A nanobody against a DUF3757 domain-containing protein from Acinetobacter

An isoleucine on one of the target's strands is the landmark of this site, with several side chains of the starting nanobody gathered around it. The target is a DUF3757 domain-containing protein from Acinetobacter. Every structure and binding outcome here is computed, and none has been measured.

Target sequence: MRNFQVIATLFLSTLCAITSQTQAQELSVVETLKQHQHWGLIQPGIACVEQYQFKPNGEVSIQSLQERVTGTYQYIISPNDFQLPAMVIHFETDNQKPDCTGSSVNQAGTSTTNFLKKGADQKIYFCDDALGKNCSVYLRPEH

Starting nanobody: EVQLVESGGGLVQAGGSLRLSCVASGINVDDAFFAWYRQPPGNERDWVATIISKDIVYADSVKGRFTVSRDNAKNTLYLQMNSLEPEDTATYYCWDLIRKIWGQGTLVTVSS

Predicted complex (target, then binder):
Amino acid sequence: MRNFQVIATLFLSTLCAITSQTQAQELSVVETLKQHQHWGLIQPGIACVEQYQFKPNGEVSIQSLQERVTGTYQYIISPNDFQLPAMVIHFETDNQKPDCTGSSVNQAGTSTTNFLKKGADQKIYFCDDALGKNCSVYLRPEH
Amino acid sequence: EVQLVESGGGLVQAGGSLRLSCVASGINVDDAFFAWYRQPPGNERDWVATIISKDIVYADSVKGRFTVSRDNAKNTLYLQMNSLEPEDTATYYCWDLIRKIWGQGTLVTVSS
Repeated sequence: MRNFQVIATLFLSTLCAITSQTQAQELSVVETLKQHQHWGLIQPGIACVEQYQFKPNGEVSIQSLQERVTGTYQYIISPNDFQLPAMVIHFETDNQKPDCTGSSVNQAGTSTTNFLKKGADQKIYFCDDALGKNCSVYLRPEH
Repeated sequence: EVQLVESGGGLVQAGGSLRLSCVASGINVDDAFFAWYRQPPGNERDWVATIISKDIVYADSVKGRFTVSRDNAKNTLYLQMNSLEPEDTATYYCWDLIRKIWGQGTLVTVSS
């Protein structure tokens, strides 16, 4: 309860009994994501890089080879000190062209949830689980 | 408008079981992101469990005794509480992680 309100409205420094509010970990991954609008998704075994654009108004667009997907995204702030924050993407449109894997599956009307883990060199891993045990794909800033 | 209503609290003896319900309206629990919290008398709310998509994580103090589940047909989130102890006495709340909405709470009292 208090941690949620602190995360949602506070601050600067740390979540517990606090002399300094250096919110490095959770705000750092979300703040890192906000520092760039354009990101490339790197997937093991796939040379094709998907291009993600996160707009400040909460819109997202994704280009994967010929596929163009649009939607919205939201962050879920971690309710405690050890669970990763998450991003939910709600897909709204999909031109159904082939993506980096050759798939033309229509994603419109579906959603994905990925847990966010900060890596080296401004990489942001998409993890399958809140504890960050399965993290094989990552976003890198595109220059 | 999203609302969360907890129920199923009551008086139970130590070692007993209770199942709490959190009925949602204005949101589908299958697509929702929730946490269970509890507030012991005279204390702050403590985190109990987090449900994000299919991922469920429990606080160490309840792991193995408490289980979260969903019933999409009834739009309800459940907290099954087994092997209850007097320190589990609290008002239990469900929490919507996206919309930041609390339920009104349901009181659980575990007598020794």

Residues are numbered sequentially along each chain, without an antibody numbering scheme. In the starting model, the target's Ile76 touches the binder's Phe33 in CDR1, Ile52 in CDR2, and Leu97 and Ile98 in CDR3. Other CDR2 residues reach the target's Thr113 and Phe115 on a strand and its Phe82 and Ala130 in loops. Each variant changes the binder and is compared with the parent sequence, meaning the best design so far.

If the Leu97Met variant were made, would it lose grip on the target? Yes, its grip is predicted to loosen. Leu97 in CDR3 rests against the target's Ile76 and Pro79, whereas the methionine variant has no reliable modelled placement. Both side chains are hydrophobic, so leucine's compact, branched shape may be what matters.

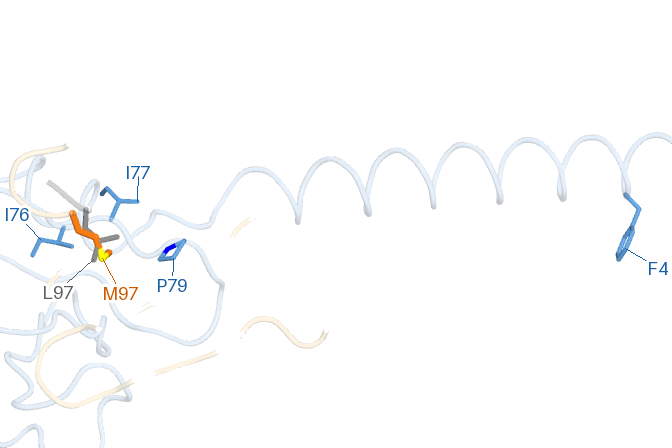
Leu97Met near the target's Ile76 and Pro79, with the old side chain in gray, the new one in orange and target residues in blue. Dashes in these pictures mark polar contacts in a single prediction; the description keeps to bonds found in a majority of the models.

Does Phe33Trp + Asp55Asn affect how the binder binds the target? It seems to: predicted binding weakens. The binder's Phe33 lies on the target's Ile76 and Val88, while Asp55 in CDR2 touches Phe115 and hydrogen-bonds to the backbone of Ala130. The variant cannot be positioned with confidence. A larger ring or a lost charge could be responsible, and the pair does not tell us which.

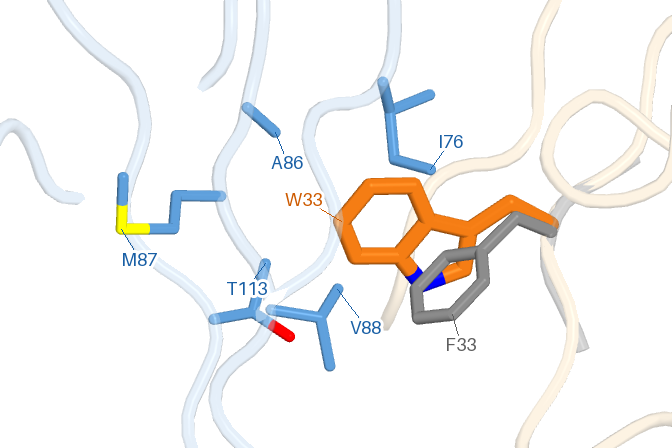
Phe33Trp near the target's Ile76, Val88 and Thr113.

Would you class binding after Ile52Pro as increased, decreased or unchanged? Sharply decreased, in the prediction. The binder's Ile52 spans the target's Ile76 and Phe115, and with proline no dependable complex emerges. Proline has less reach and constrains the backbone, so it may both remove hydrophobic contact and distort CDR2.

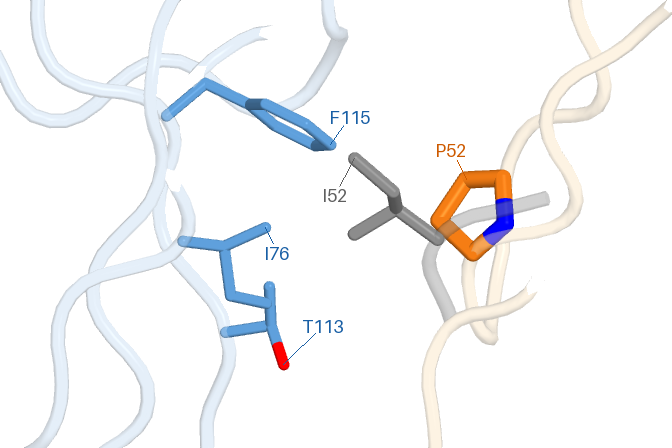
Ile52Pro, overlaid on the parent's pose, near the target's Ile76, Thr113 and Phe115.

Is the Ser53Glu variant predicted to strengthen or weaken binding? To weaken it considerably. Ser53 in CDR2 sits against the target's Thr113, and the glutamate variant's position on the target is uncertain. A long, charged side chain is plausibly hard to fit where a small, neutral one lies close to a strand.

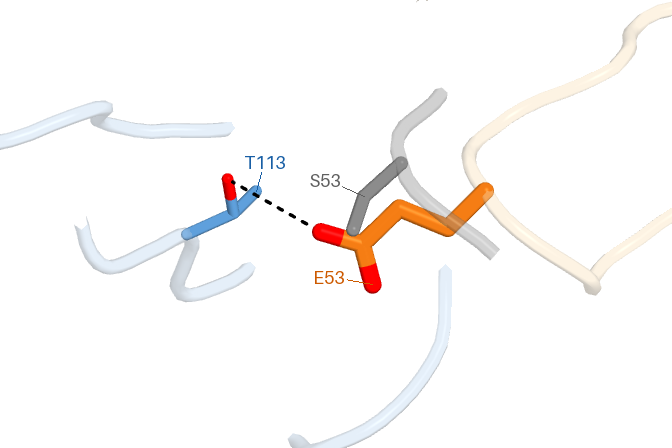
Ser53Glu beside the target's Thr113.

Where does Phe33Thr land relative to the parent sequence? Far below it in predicted binding. Threonine replaces the ring that covers the target's Ile76 and Val88 with a short side chain branched next to the backbone. That shape may suit the spot poorly, though there is no trustworthy pose in which to check.

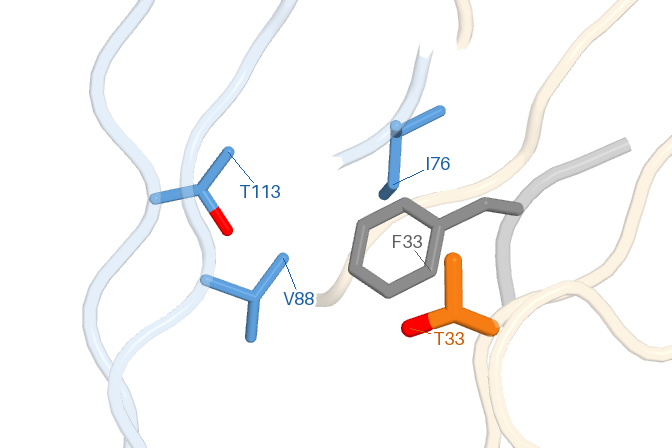
Phe33Thr near the target's Ile76, Val88 and Thr113.

Would a Trp95Gly variant lose its hold on the target? Yes, the computed hold loosens. Trp95 in CDR3 has no lasting contact with the target, so direct contacts do not explain why the variant fails to settle in a clear position. The tryptophan may support the binder's own loop, which glycine would leave more flexible.

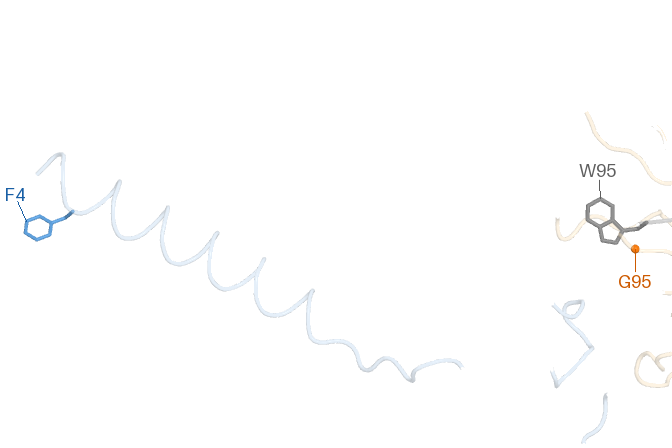
Trp95Gly with the target's Phe4.

Does Leu97Ser make a difference to binding? It appears to: modelled binding becomes much weaker. A small hydroxyl side chain replaces the leucine that meets the target's Ile76 and Pro79, and the complex is again poorly defined. Since serine costs more than methionine did, this position seems to need hydrophobic bulk first and the appropriate shape second.

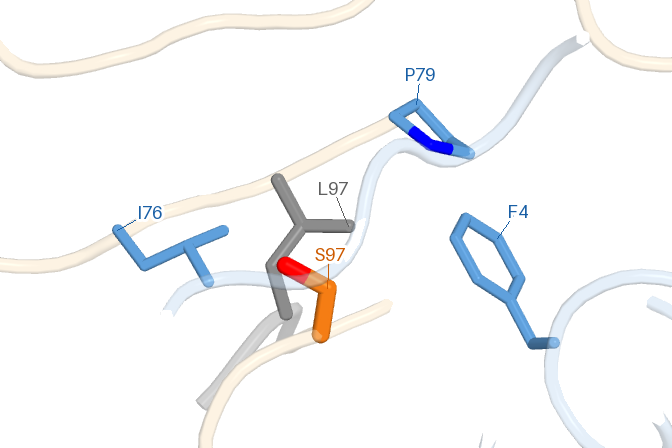
Leu97Ser, overlaid on the parent's pose, near the target's Ile76 and Pro79.

Is binding increased, decreased or unchanged by Phe33Met + Asp55Ser? It is predicted to decrease. Methionine trades the ring on the target's Ile76 and Val88 for a flexible chain, and serine shortens and neutralizes the residue facing Phe115 and Ala130. No convincing pose results, and the blame cannot be divided between the changes.

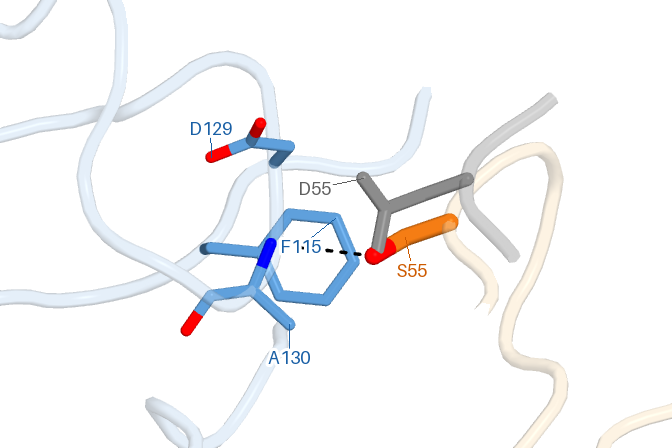
Asp55Ser near the target's Phe115, Asp129 and Ala130.

Should Phe33Leu + Leu97Met strengthen or weaken binding? The prediction is that it weakens. Both changes keep hydrophobic side chains at positions that touch the target's Ile76, yet the variant's placement is unresolved. Leu97Met is already unfavorable alone, so we learn only that leucine at position 33 does not rescue it.

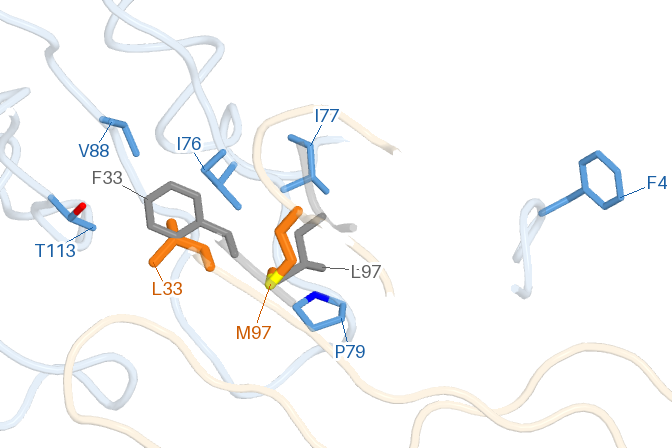
Phe33Leu + Leu97Met near the target's Ile76, Pro79 and Val88.

How does Phe33Asn stand against the parent sequence? Far above it in predicted binding. Asparagine keeps the contact with the target's Ile76 and gives up Val88. Elsewhere, the binder's Ile98 gains the target's Gln74, while its Thr50 loses both its packing and its hydrogen bond with Gln83.

A compact amide may let the surrounding loops settle more comfortably. Being small and polar cannot be the whole reason, because threonine fares so badly here. Asparagine's particular shape, which branches one carbon farther from the backbone, probably matters too. Phe33Asn is carried forward into the parent sequence.

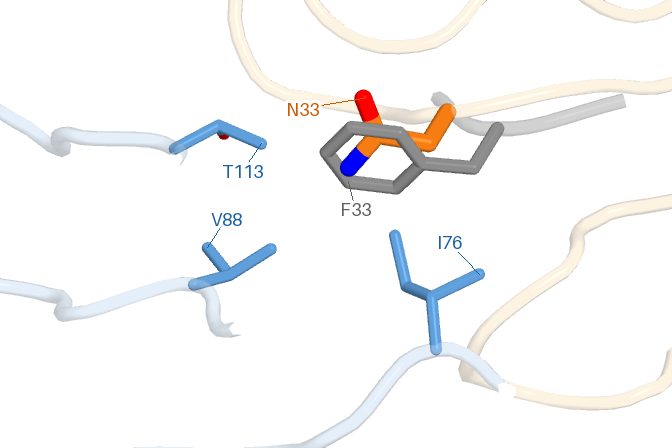
Phe33Asn near the target's Ile76, Val88 and Thr113.

If Asp31Glu + Val57Ala were made, would the binder lose grip? No, its grip is predicted to tighten. Asp31 in CDR1 has no steady partner, but the longer glutamate reaches the target's Thr110 and Ser111 and hydrogen-bonds to the Ser111 backbone. In CDR2, alanine keeps valine's contact with the target's Phe82 and drops Gln83.

The binder also shifts. Its Asn33 gains a hydrogen bond to the target's Thr113, its Thr50 and Ile52 meet Phe82, and its framework residue Trp47 leaves Pro79 and Phe82. Extra reach at one position and less bulk at the other may together allow this arrangement, but neither can take sole credit. Both changes join the parent sequence.

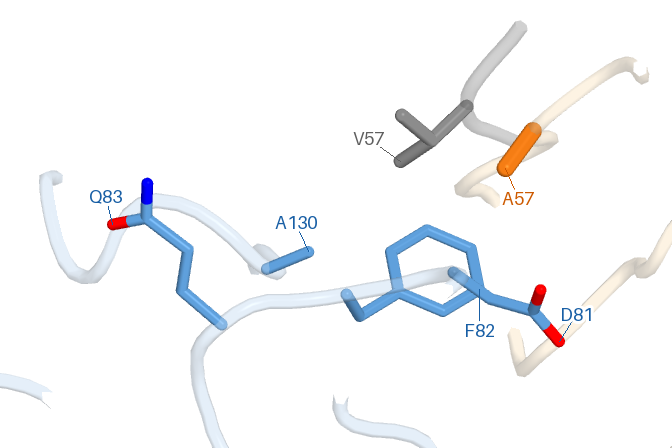
Val57Ala near the target's Asp81, Phe82 and Gln83.

Does Glu31Asp + Ala57Lys alter binding? It seems to: predicted binding falls steeply. Back at aspartate, the binder's position 31 no longer holds the target's Thr110 and Ser111. Lysine at position 57 loses Phe82 without finding another stable partner, and the pose moves. Aspartate is probably too short and lysine may be too long or too charged, although their effects are not separated.

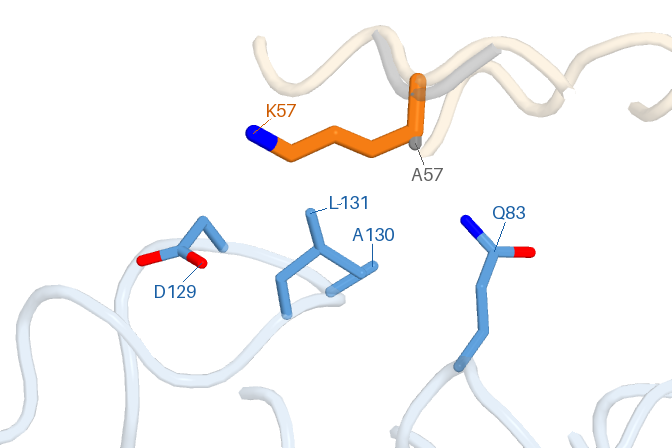
Ala57Lys, with the earlier binder overlaid on the variant's pose, near the target's Gln83, Asp129 and Ala130.

Does Asp55Ser + Ile56Pro leave binding increased, decreased or unchanged? Greatly decreased, according to the model. The binder's Asp55 now touches the target's Phe82, Phe115, Asp129 and Ala130. Serine retains Phe115 and the hydrogen bond to the Ala130 backbone but lets go of the other packing. Ile56 only grazes the target's Phe82, and proline grazes Gln83 instead.

The binder's Thr50 and Ile52 also lose Phe82, while Trp47 regains Pro79. Either change could be loosening CDR2 around Phe82, and keeping the hydrogen bond is evidently not enough.

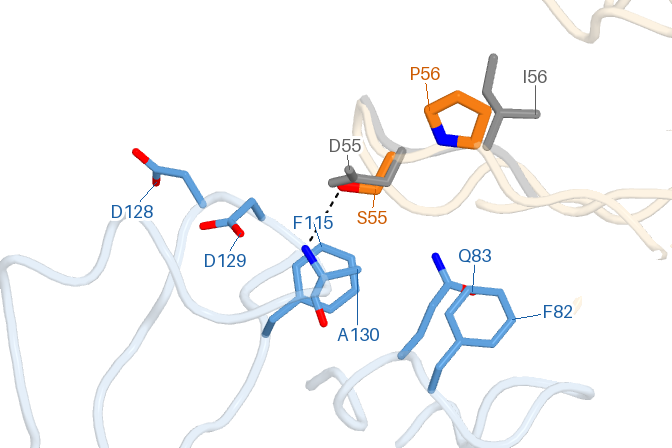
Asp55Ser + Ile56Pro near the target's Phe82, Phe115, Asp129 and Ala130.

Is Ile98Leu expected to strengthen or weaken binding? To weaken it. Ile98 in CDR3 lies against the target's Gln74, Ile76 and Val88. Leucine keeps Gln74 and Val88 but misses Ile76, as does the neighboring Leu97 in this variant. These side chains are isomers, so the position of the branch likely determines how well CDR3 fits.

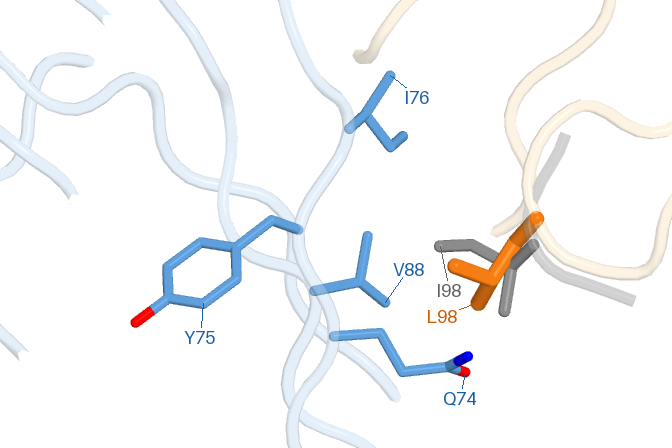
Ile98Leu near the target's Gln74, Ile76 and Val88.

Where does Glu31Ser fall relative to the parent sequence? Far below it in computed binding. Serine merely brushes the target's Ser111 and Thr113, giving up glutamate's packing on Thr110 and its hydrogen bond to the Ser111 backbone. The binder's Leu97 also slips off Ile76. This single change shows that Glu31 matters in the parent sequence, probably because its carboxylate reaches a backbone that shorter side chains cannot.

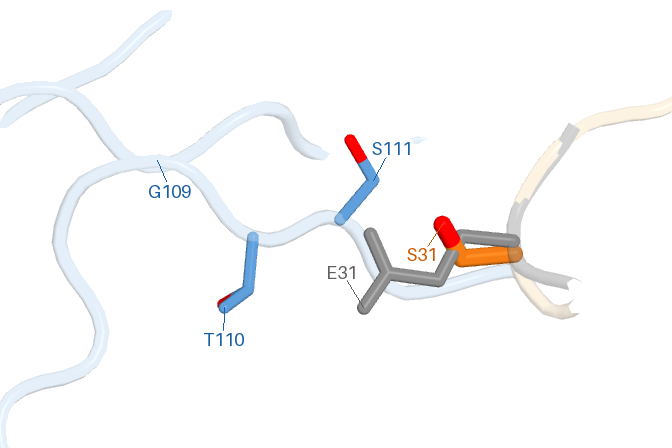
Glu31Ser near the target's Gly109, Thr110 and Ser111.

Would Ile98Pro cost the binder its grip? Yes, the predicted grip loosens greatly. Proline still touches the target's Gln74, Ile76 and Val88, and even adds a backbone hydrogen bond to Gln74. In CDR2, however, the binder's Ser53 loses Thr113 and its Asp55 loses Phe115. A stiffer CDR3 may tilt the binder, so that a local gain costs contacts across the site.

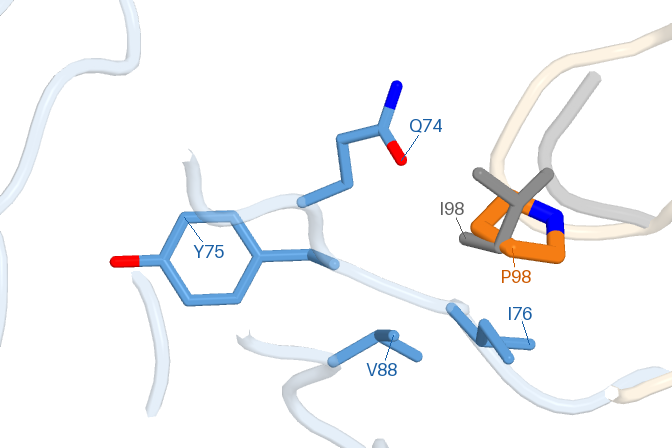
Ile98Pro near the target's Gln74, Ile76 and Val88.

The best design overall is Asp31Glu + Phe33Asn + Val57Ala. Its predicted binding is far better than that of the starting nanobody, and its interface is modelled with confidence.

Final nanobody: EVQLVESGGGLVQAGGSLRLSCVASGINVDEANFAWYRQPPGNERDWVATIISKDIAYADSVKGRFTVSRDNAKNTLYLQMNSLEPEDTATYYCWDLIRKIWGQGTLVTVSS

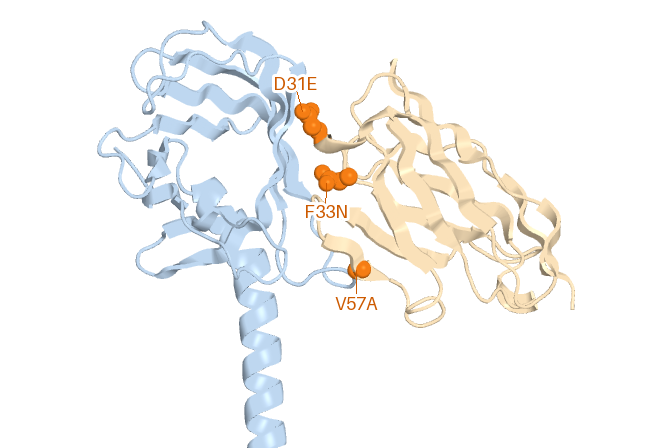
The whole final complex, with the target in pale blue, the binder in pale orange and the side chains that differ from the start as orange spheres.

For this target, the predictions favor branched hydrophobic side chains around its Ile76, supplied by the binder's Ile52, Leu97 and Ile98. Beside them, they favor precisely sized polar residues: Asn33 bonding to the target's Thr113, a small Ser53 against the same threonine, and Glu31 reaching the Ser111 backbone. They also favor a CDR2 that gathers around the target's Phe82, with a small Ala57 and with Asp55 bonded to the Ala130 backbone, although those two positions are only tested in paired changes.

The predictions argue against proline at binder positions 52 and 98, and possibly 56, and against long charged side chains at 53 and possibly 57. They also disfavor shortening Glu31, stripping away Trp95, or assuming that any hydrophobic or small polar residue can stand in for another.